# Editing a minibinder against nucleoid-associated protein EYN93_15730

A methionine, long, flexible and nonpolar, projected from a helix at the heart of the site on the target, nucleoid-associated protein EYN93_15730 from a Planctomycetaceae bacterium. Its partner was a helical minibinder of 63 residues. Every structure and outcome here reflects how a computer model saw the interface, and none was measured at the bench.

Target sequence: MFKSIGNMNALMKKAQEMGGRVEELNGRLESETVSGSAGGGMVSVSMTGLGDVISVSIDPQLVEKNECEMIEDLVRAAVNEAREKTKSLHARLTQEMTAELGIPGLTEALENLEPLDDA

Starting binder: DLEAVREIARRLGRREARIFKFMVALLMAEEMGPEELEEFYEYLYEEFGDPELVESLRRFLSQ

Backbone model:
Amino acid sequence: MFKSIGNMNALMKKAQEMGGRVEELNGRLESETVSGSAGGGMVSVSMTGLGDVISVSIDPQLVEKNECEMIEDLVRAAVNEAREKTKSLHARLTQEMTAELGIPGLTEALENLEPLDDA
Amino acid sequence: DLEAVREIARRLGRREARIFKFMVALLMAEEMGPEELEEFYEYLYEEFGDPELVESLRRFLSQ
């Protein structure tokens, strides 16, 4: 059962402010980029914080060797590294957002709630 | 009434909407005792339609 109508109005104001901060978090994730690489840099992948792939770069020497399995392995590794960096970026930005709230354990709870592989 | 909460959530991406709802639910639960919390979880199941979110909230508040 909820509190009085006055408490509900104050709660809704806080909810609106919180919604703005969450929108800010999403905007930062969309605008920031991370990268992963493999094979000593022969393959690199760039992503936004939301996981949108911006670019894939493959060293021409790797292509000249015509080794498809190696290229496939290095791309997978580079993508996985970039993905791990998006998780770290999300954690950092979530921590920045929640620092003002001062609720212990909140950052970890939110990270467990939203797995990064949801597309 | 959570209509305002749902309206704000509609403007967010799916991921951010879940984060937002979780945080609002924490604010609502701040002064609730154990009996109120059980009714609150049932209410949230109906209002959010997101069982994983509600169970995550239950785990967090049980610590």

That methionine was target Met18. Binder helix 2 covered it with Phe20, Met23 and Leu27, and met the target's C-terminal stretch, from Leu106 to Glu114, with Arg15, Arg18, Ile19 and Phe22. Binder helix 1 supplied a salt bridge from Arg11 to target Glu23, and helix 4 laid Phe60 against target Leu106 and Ala109. This design was the first running best.

Step 1. Leu12Phe + Arg18Lys + Leu27Met + Met32Phe underperformed the starting design in silico and was dropped. Binder Arg18 had formed a salt bridge with target Glu114 and a hydrogen bond to the backbone of target Leu113. Binder Leu12 and Leu27 had rested on the target's N-terminal helix, while binder Met32 was peripheral. The variant could not be placed reliably, and no single edit could be blamed.

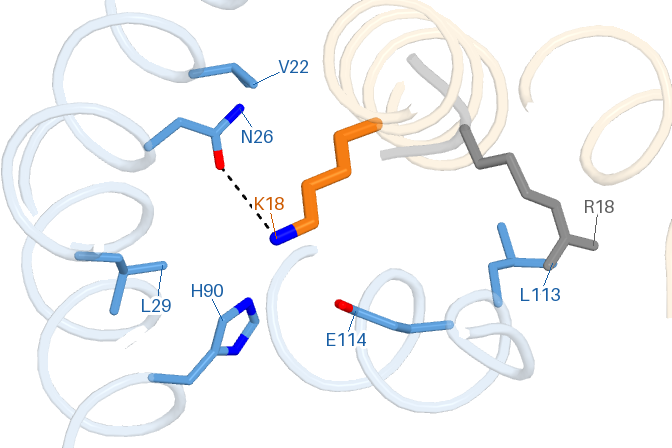
Arg18Lys, with the old side chain in gray, the new one in orange, and target residues including Leu113 and Glu114 in blue. Only one of the repeated predictions is pictured each time, with dashes for its possible hydrogen bonds; the text counts only contacts that most of the models share.

Step 2. Gly33Pro was expected to be a stronger binder and became the running best. The loop glycine had made no steady contact, and proline only grazed target Ser4. The gains came nearby, where binder Met32 met target Ile5, binder Glu36 hydrogen-bonded to target Ser4, and binder Glu39 leaned on target Phe2. Proline restricts the backbone, so it may have held this loop in a shape that suited the target's N-terminus.

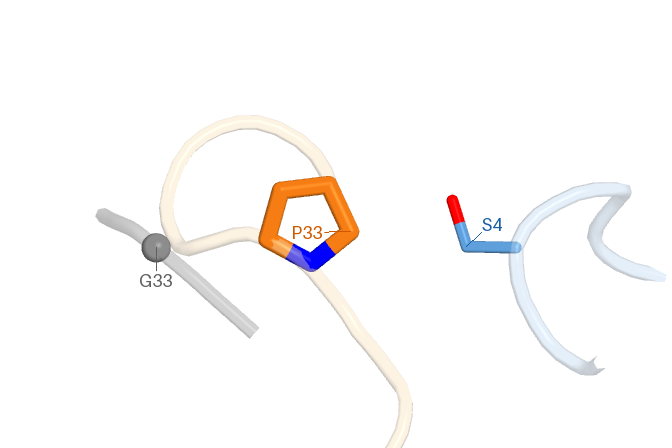
Gly33Pro beside target Ser4.

Step 3. Phe20Tyr performed about as well as the running best in silico and was not kept. The ring on helix 2 still covered target Met18, Gly19 and Val22, and its new hydroxyl hydrogen-bonded to the backbone of target Ala15. Binder Leu27 meanwhile lost contact with target Leu11, which may have offset the gain.

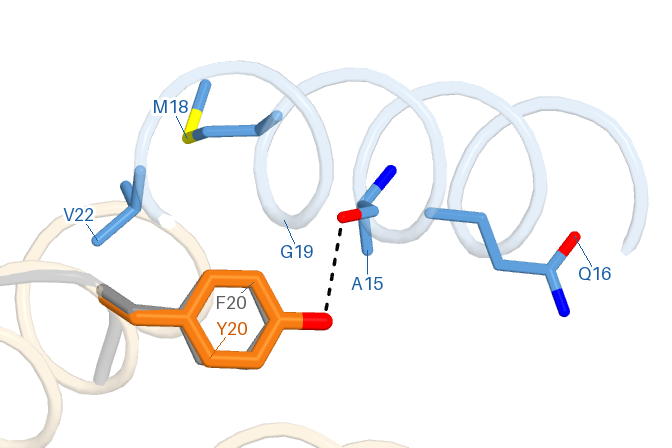
Phe20Tyr with target Ala15, Met18, Gly19 and Val22.

Step 4. With Phe40Asp, the design was expected to be a far weaker binder, so phenylalanine stayed. This helix 3 ring had lain against target Phe2, and the variant had no dependable placement. A short, charged side chain was probably a poor substitute in a nonpolar contact.

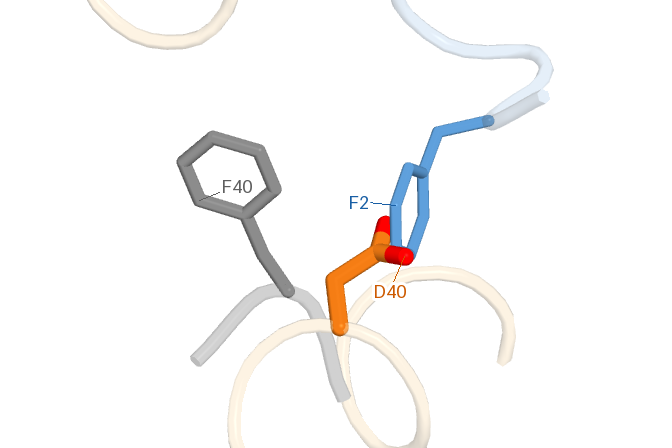
Phe40Asp, laid onto the earlier design's pose, near target Phe2.

Step 5. Ile19Thr left predicted binding about unchanged and was not adopted. Threonine touched target Leu110 from helix 2 as isoleucine had, perhaps because both branch close to the backbone. Binder Arg18 gained contacts with target Glu114 and Leu116, and binder Met23 with target Leu110, without a net benefit.

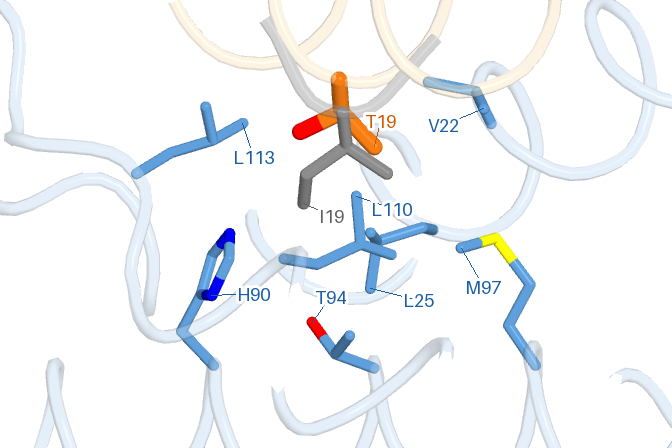
Ile19Thr among target Val22, Met97, Leu110 and Leu113.

Step 6. Arg18Asp underperformed badly in silico and was discarded. The helix 2 arginine had stretched along target Leu113 and hydrogen-bonded to its backbone, and no convincing complex formed with aspartate. Aspartate lacks that reach and cannot donate a side-chain hydrogen bond, and its charge was probably unwelcome beside the target's acidic tail.

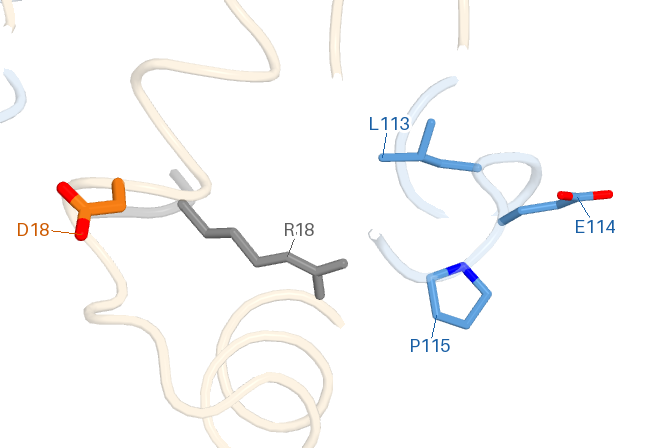
Arg18Asp with target Leu113, Glu114 and Pro115.

Step 7. Glu31Asp came out level with the running best in silico, and glutamate was retained. Shortening this side chain at the end of helix 2 traded contact with target Ile5 for a light brush against target Ser4. Binder Glu36 gained hydrogen bonds to the backbone of target Lys3 and Ser4, possibly compensating.

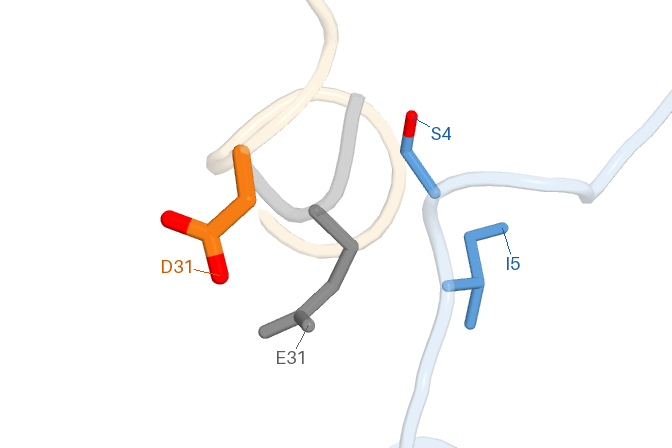
Glu31Asp next to target Ser4 and Ile5.

Step 8. Met28Lys was expected to be a much weaker binder and was set aside. On helix 2, methionine had nestled against target Ile5 and Leu11, whereas the variant's position was uncertain. Lysine is similarly long, but burying its charge among those nonpolar residues would likely be costly.

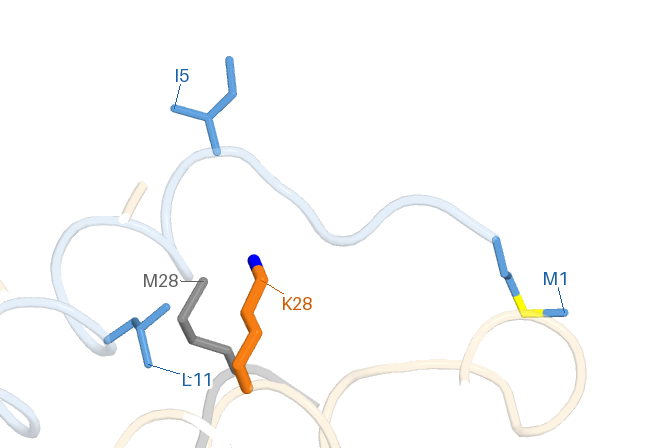
Met28Lys with target Met1, Ile5 and Leu11.

Step 9. Glu16Leu + Phe20Tyr + Leu27Ile + Phe40Leu outperformed the running best in silico, and all four edits were carried forward. On helix 2, Leu16 kept glutamate's contacts with target Val22 and Asn26 and added target Leu25, a natural partner for a nonpolar side chain. Binder Tyr20 again hydrogen-bonded to the backbone of target Ala15. Binder Ile27 kept target Lys14 and Met18 but lost Leu11, and binder Leu40 still met target Phe2. This step alone could not apportion the credit.

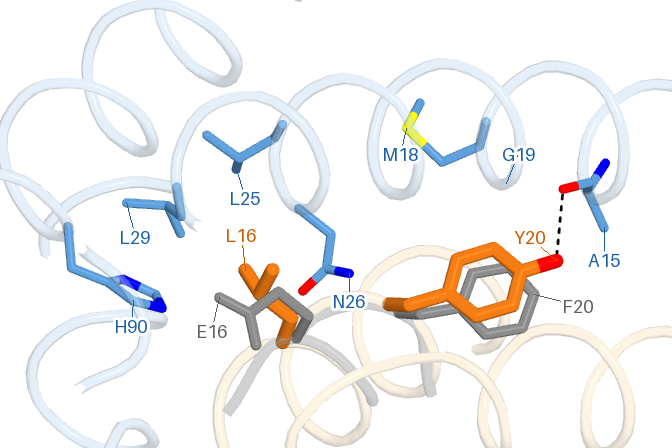
Glu16Leu + Phe20Tyr with target Ala15, Met18, Gly19, Leu25 and Asn26.

Step 10. Glu31Pro underperformed by a wide margin in silico and was dropped. In the running best, binder Glu31 now formed a salt bridge with target Lys14, and the variant found no clear seat on the target. Proline removed both the charge and a backbone hydrogen-bond donor. Since aspartate had been tolerated earlier without that bridge, distortion of the end of helix 2 was a plausible cause.

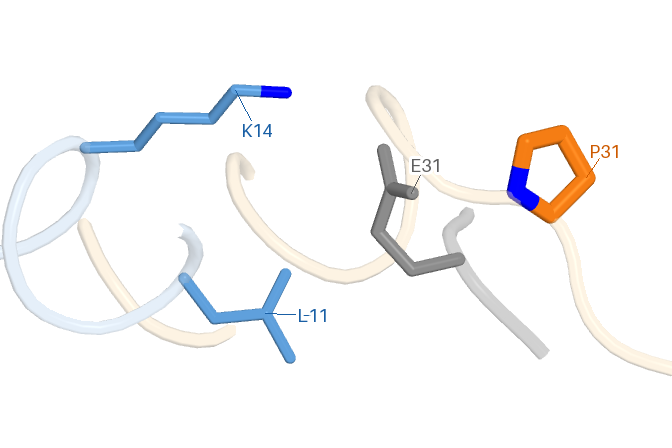
Glu31Pro, superposed on the earlier design's pose, with target Leu11 and Lys14.

Step 11. Leu2Ala + Arg15Tyr + Met32Leu + Leu40Phe was expected to be a far weaker binder, and none of it was kept. Binder Arg15 had touched target His90, Glu114 and Leu116 and hydrogen-bonded to the backbone of target Pro115. Binder Met32 and Leu40 had contacted target Phe2, while binder Leu2 only skimmed target Met12. Losing the arginine was a reasonable suspect, but the edits came together and left no reliable complex to inspect.

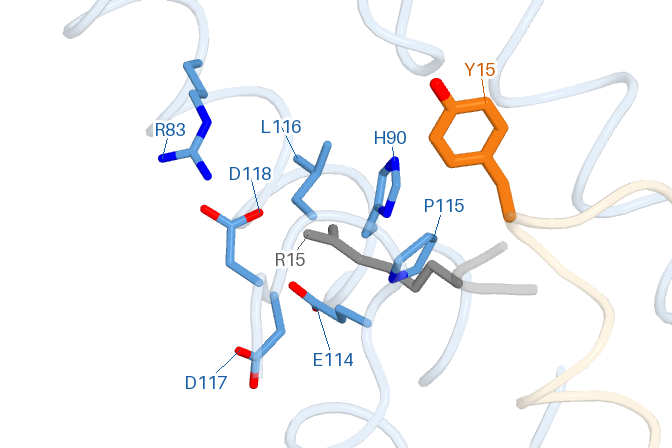
Arg15Tyr with target His90 and the stretch from Glu114 to Asp118.

Step 12. Val5Asp greatly underperformed in silico, so valine remained. This helix 1 residue had scarcely reached target Met12 and Ala15, yet the variant could not be positioned with confidence. Such faint contacts did not explain the loss, though aspartate may have destabilized the binder's own helix.

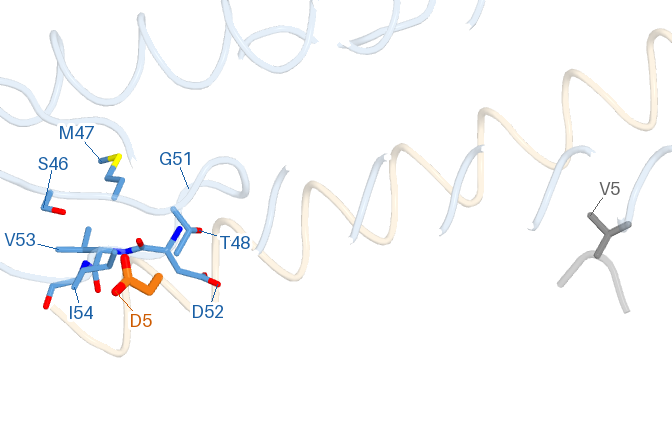
Val5Asp, laid onto the earlier design's pose, with target residues including Ser46, Met47, Asp52 and Ile54.

Step 13. Leu16Met was expected to be a weaker binder and was not kept. Methionine retained target Val22 and Leu25 but exchanged target Asn26 for His90, and binder Met23 picked up target Leu110. The contacts gave no clear reason, although leucine's branched shape may have fitted better.

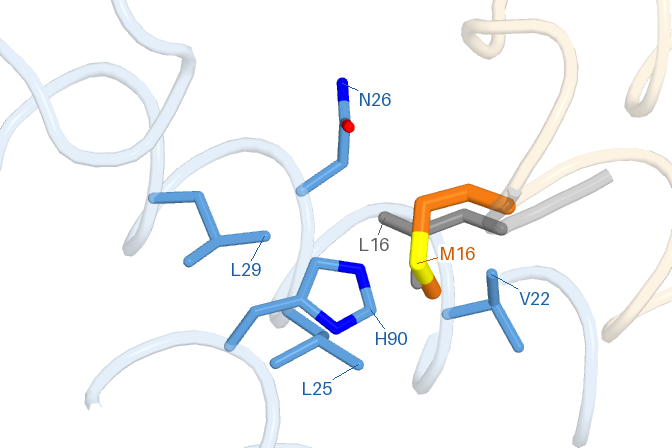
Leu16Met among target Val22, Leu25, Asn26 and His90.

Step 14. Ile19Arg underperformed severely in silico and was discarded. Isoleucine had rested on target Leu110, and arginine yielded no trustworthy arrangement. Because the small, polar threonine had been tolerated, the likely trouble was a long, charged side chain in largely nonpolar surroundings.

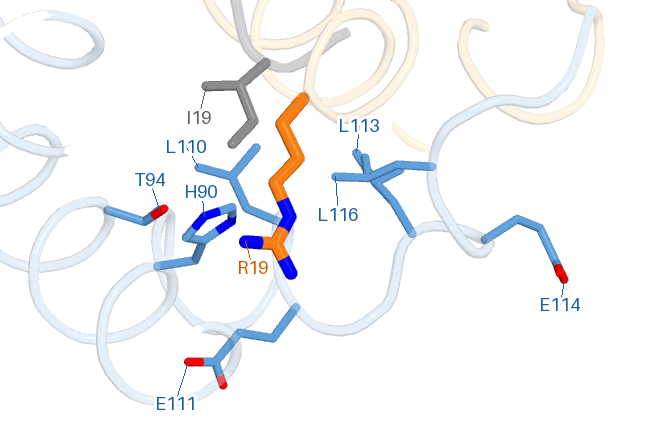
Ile19Arg with target His90, Thr94, Leu110 and Leu113.

Step 15. With Arg15Asp, a far weaker binder was expected, and arginine stayed. From the start of helix 2 it had linked target His90 with the tail around target Pro115, whereas the variant had no settled placement. As at binder position 18, aspartate probably fell short of the target backbone and was repelled by the tail's acidic residues.

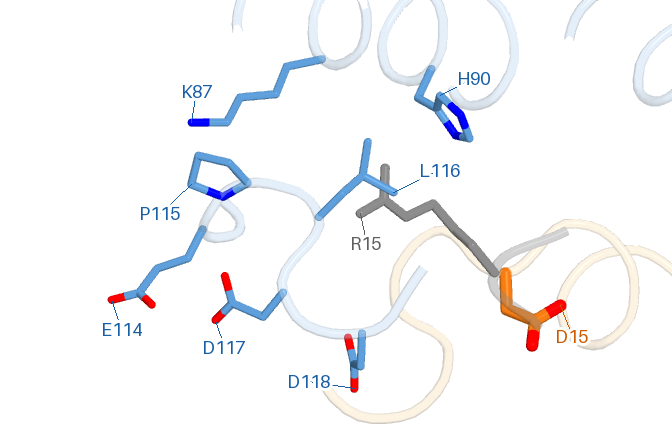
Arg15Asp with target His90, Glu114, Pro115, Asp117 and Asp118.

Step 16. Ile19Phe roughly matched the running best in silico and was not adopted. The ring kept target Leu110 and also reached target Val22, Thr94, Met97 and Thr98. Wider contact brought no advantage, perhaps because accommodating a rigid ring carried its own cost.

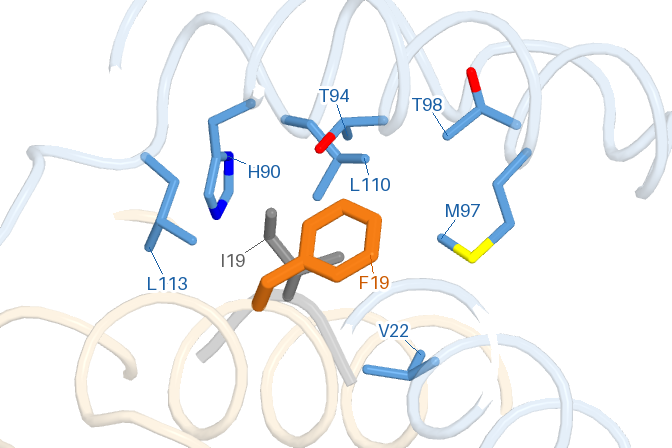
Ile19Phe among target Val22, Thr94, Met97, Thr98 and Leu110.

Step 17. Tyr20Phe underperformed in silico, so tyrosine was retained. Phenylalanine still covered target Met18, Gly19 and Val22 but lost the hydrogen bond to the backbone of target Ala15. This reversal isolated one edit from step 9 and suggested that the hydroxyl helped here. Its neutral showing in step 3 implied that the benefit depended on the surrounding residues.

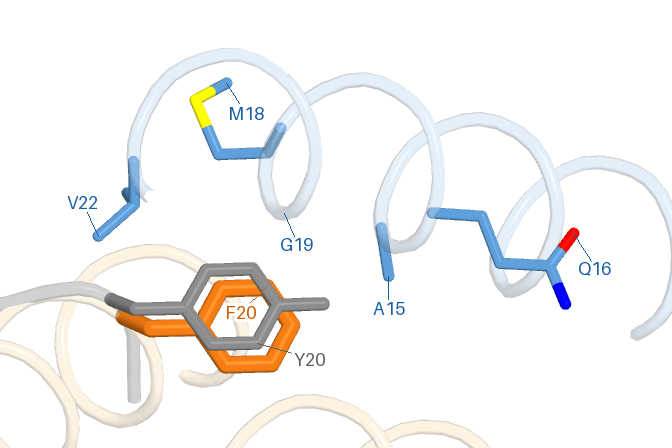
Tyr20Phe with target Ala15, Met18, Gly19 and Val22.

Step 18. Val5Ile + Ile19Pro + Leu53Ile + Phe60Tyr was expected to be a much weaker binder and was dropped. Binder Val5 and Leu53 had been marginal at the interface, while binder Ile19 had met target Leu110 and binder Phe60 had covered target Ile103, Gly105, Leu106 and Ala109. No credible complex emerged. Proline within helix 2 could have disrupted the main contact surface, but its effect was not isolated.

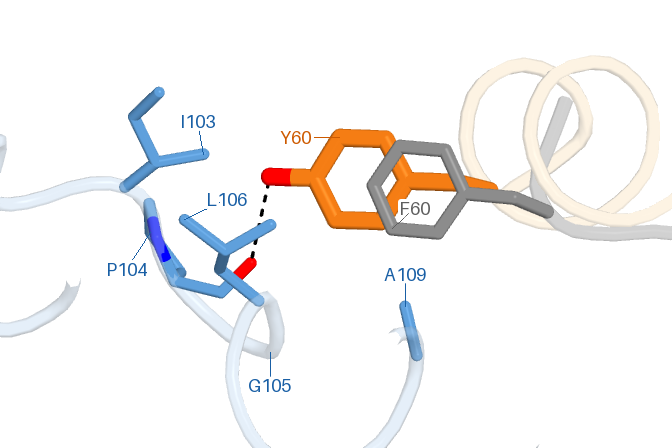
Phe60Tyr with target Ile103, Pro104, Gly105, Leu106 and Ala109.

Step 19. Ile19Met outperformed the running best by a large margin in silico and replaced it. Methionine kept target Leu110 and reached target Val22, spanning the two sides of the site. Elsewhere, binder Met23 gained target Val22, binder Ile27 gained target Ala15, and binder Ser56 hydrogen-bonded to the backbone of target Asn112. Phenylalanine had also reached target Val22, so the advantage may have come from a flexible side chain that let its neighbors settle closer.

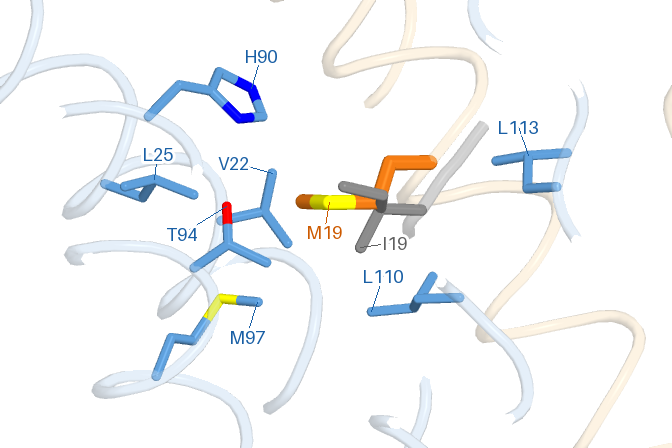
Ile19Met among target Val22, Thr94, Met97 and Leu110.

The overall best design came from step 19 and carried Glu16Leu + Ile19Met + Phe20Tyr + Leu27Ile + Gly33Pro + Phe40Leu. It was expected to be a far stronger binder than the starting design, and its interface was predicted with confidence.

Final binder: DLEAVREIARRLGRRLARMYKFMVALIMAEEMPPEELEELYEYLYEEFGDPELVESLRRFLSQ

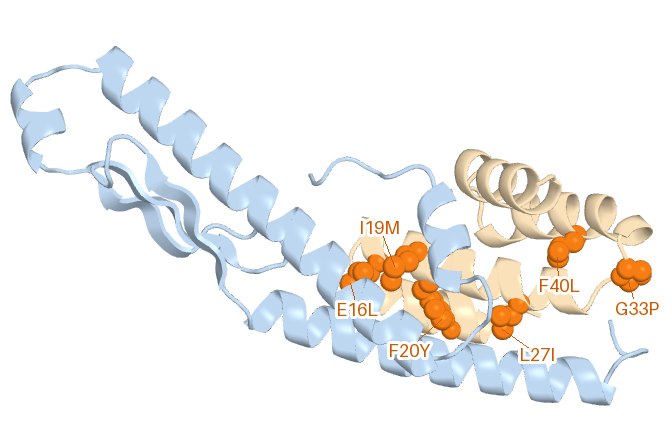
The whole final complex, with the target in pale blue, the binder in pale orange, and side chains that differ from the start as orange spheres.

Against this target, the predictions favored a binder whose helix 2 carried the interface on a largely nonpolar face. They preferred leucine at binder position 16 beside target Leu25, flexible methionine at 19 between target Val22 and Leu110, and, in the later background, tyrosine at 20 to cover target Met18 and hydrogen-bond to the backbone of target Ala15. Binder Phe22, Met23, Ile27 and Met28 completed that face, with support from Phe60 on helix 4, though of these only Met28 was edited alone. At the edges, the predictions favored arginines at binder positions 15 and 18, facing the target's acidic tail, and proline in the loop at 33. They disfavored aspartate in place of either arginine, the charged side chains tried at binder positions 5, 19, 28 and 40, and proline within helix 2.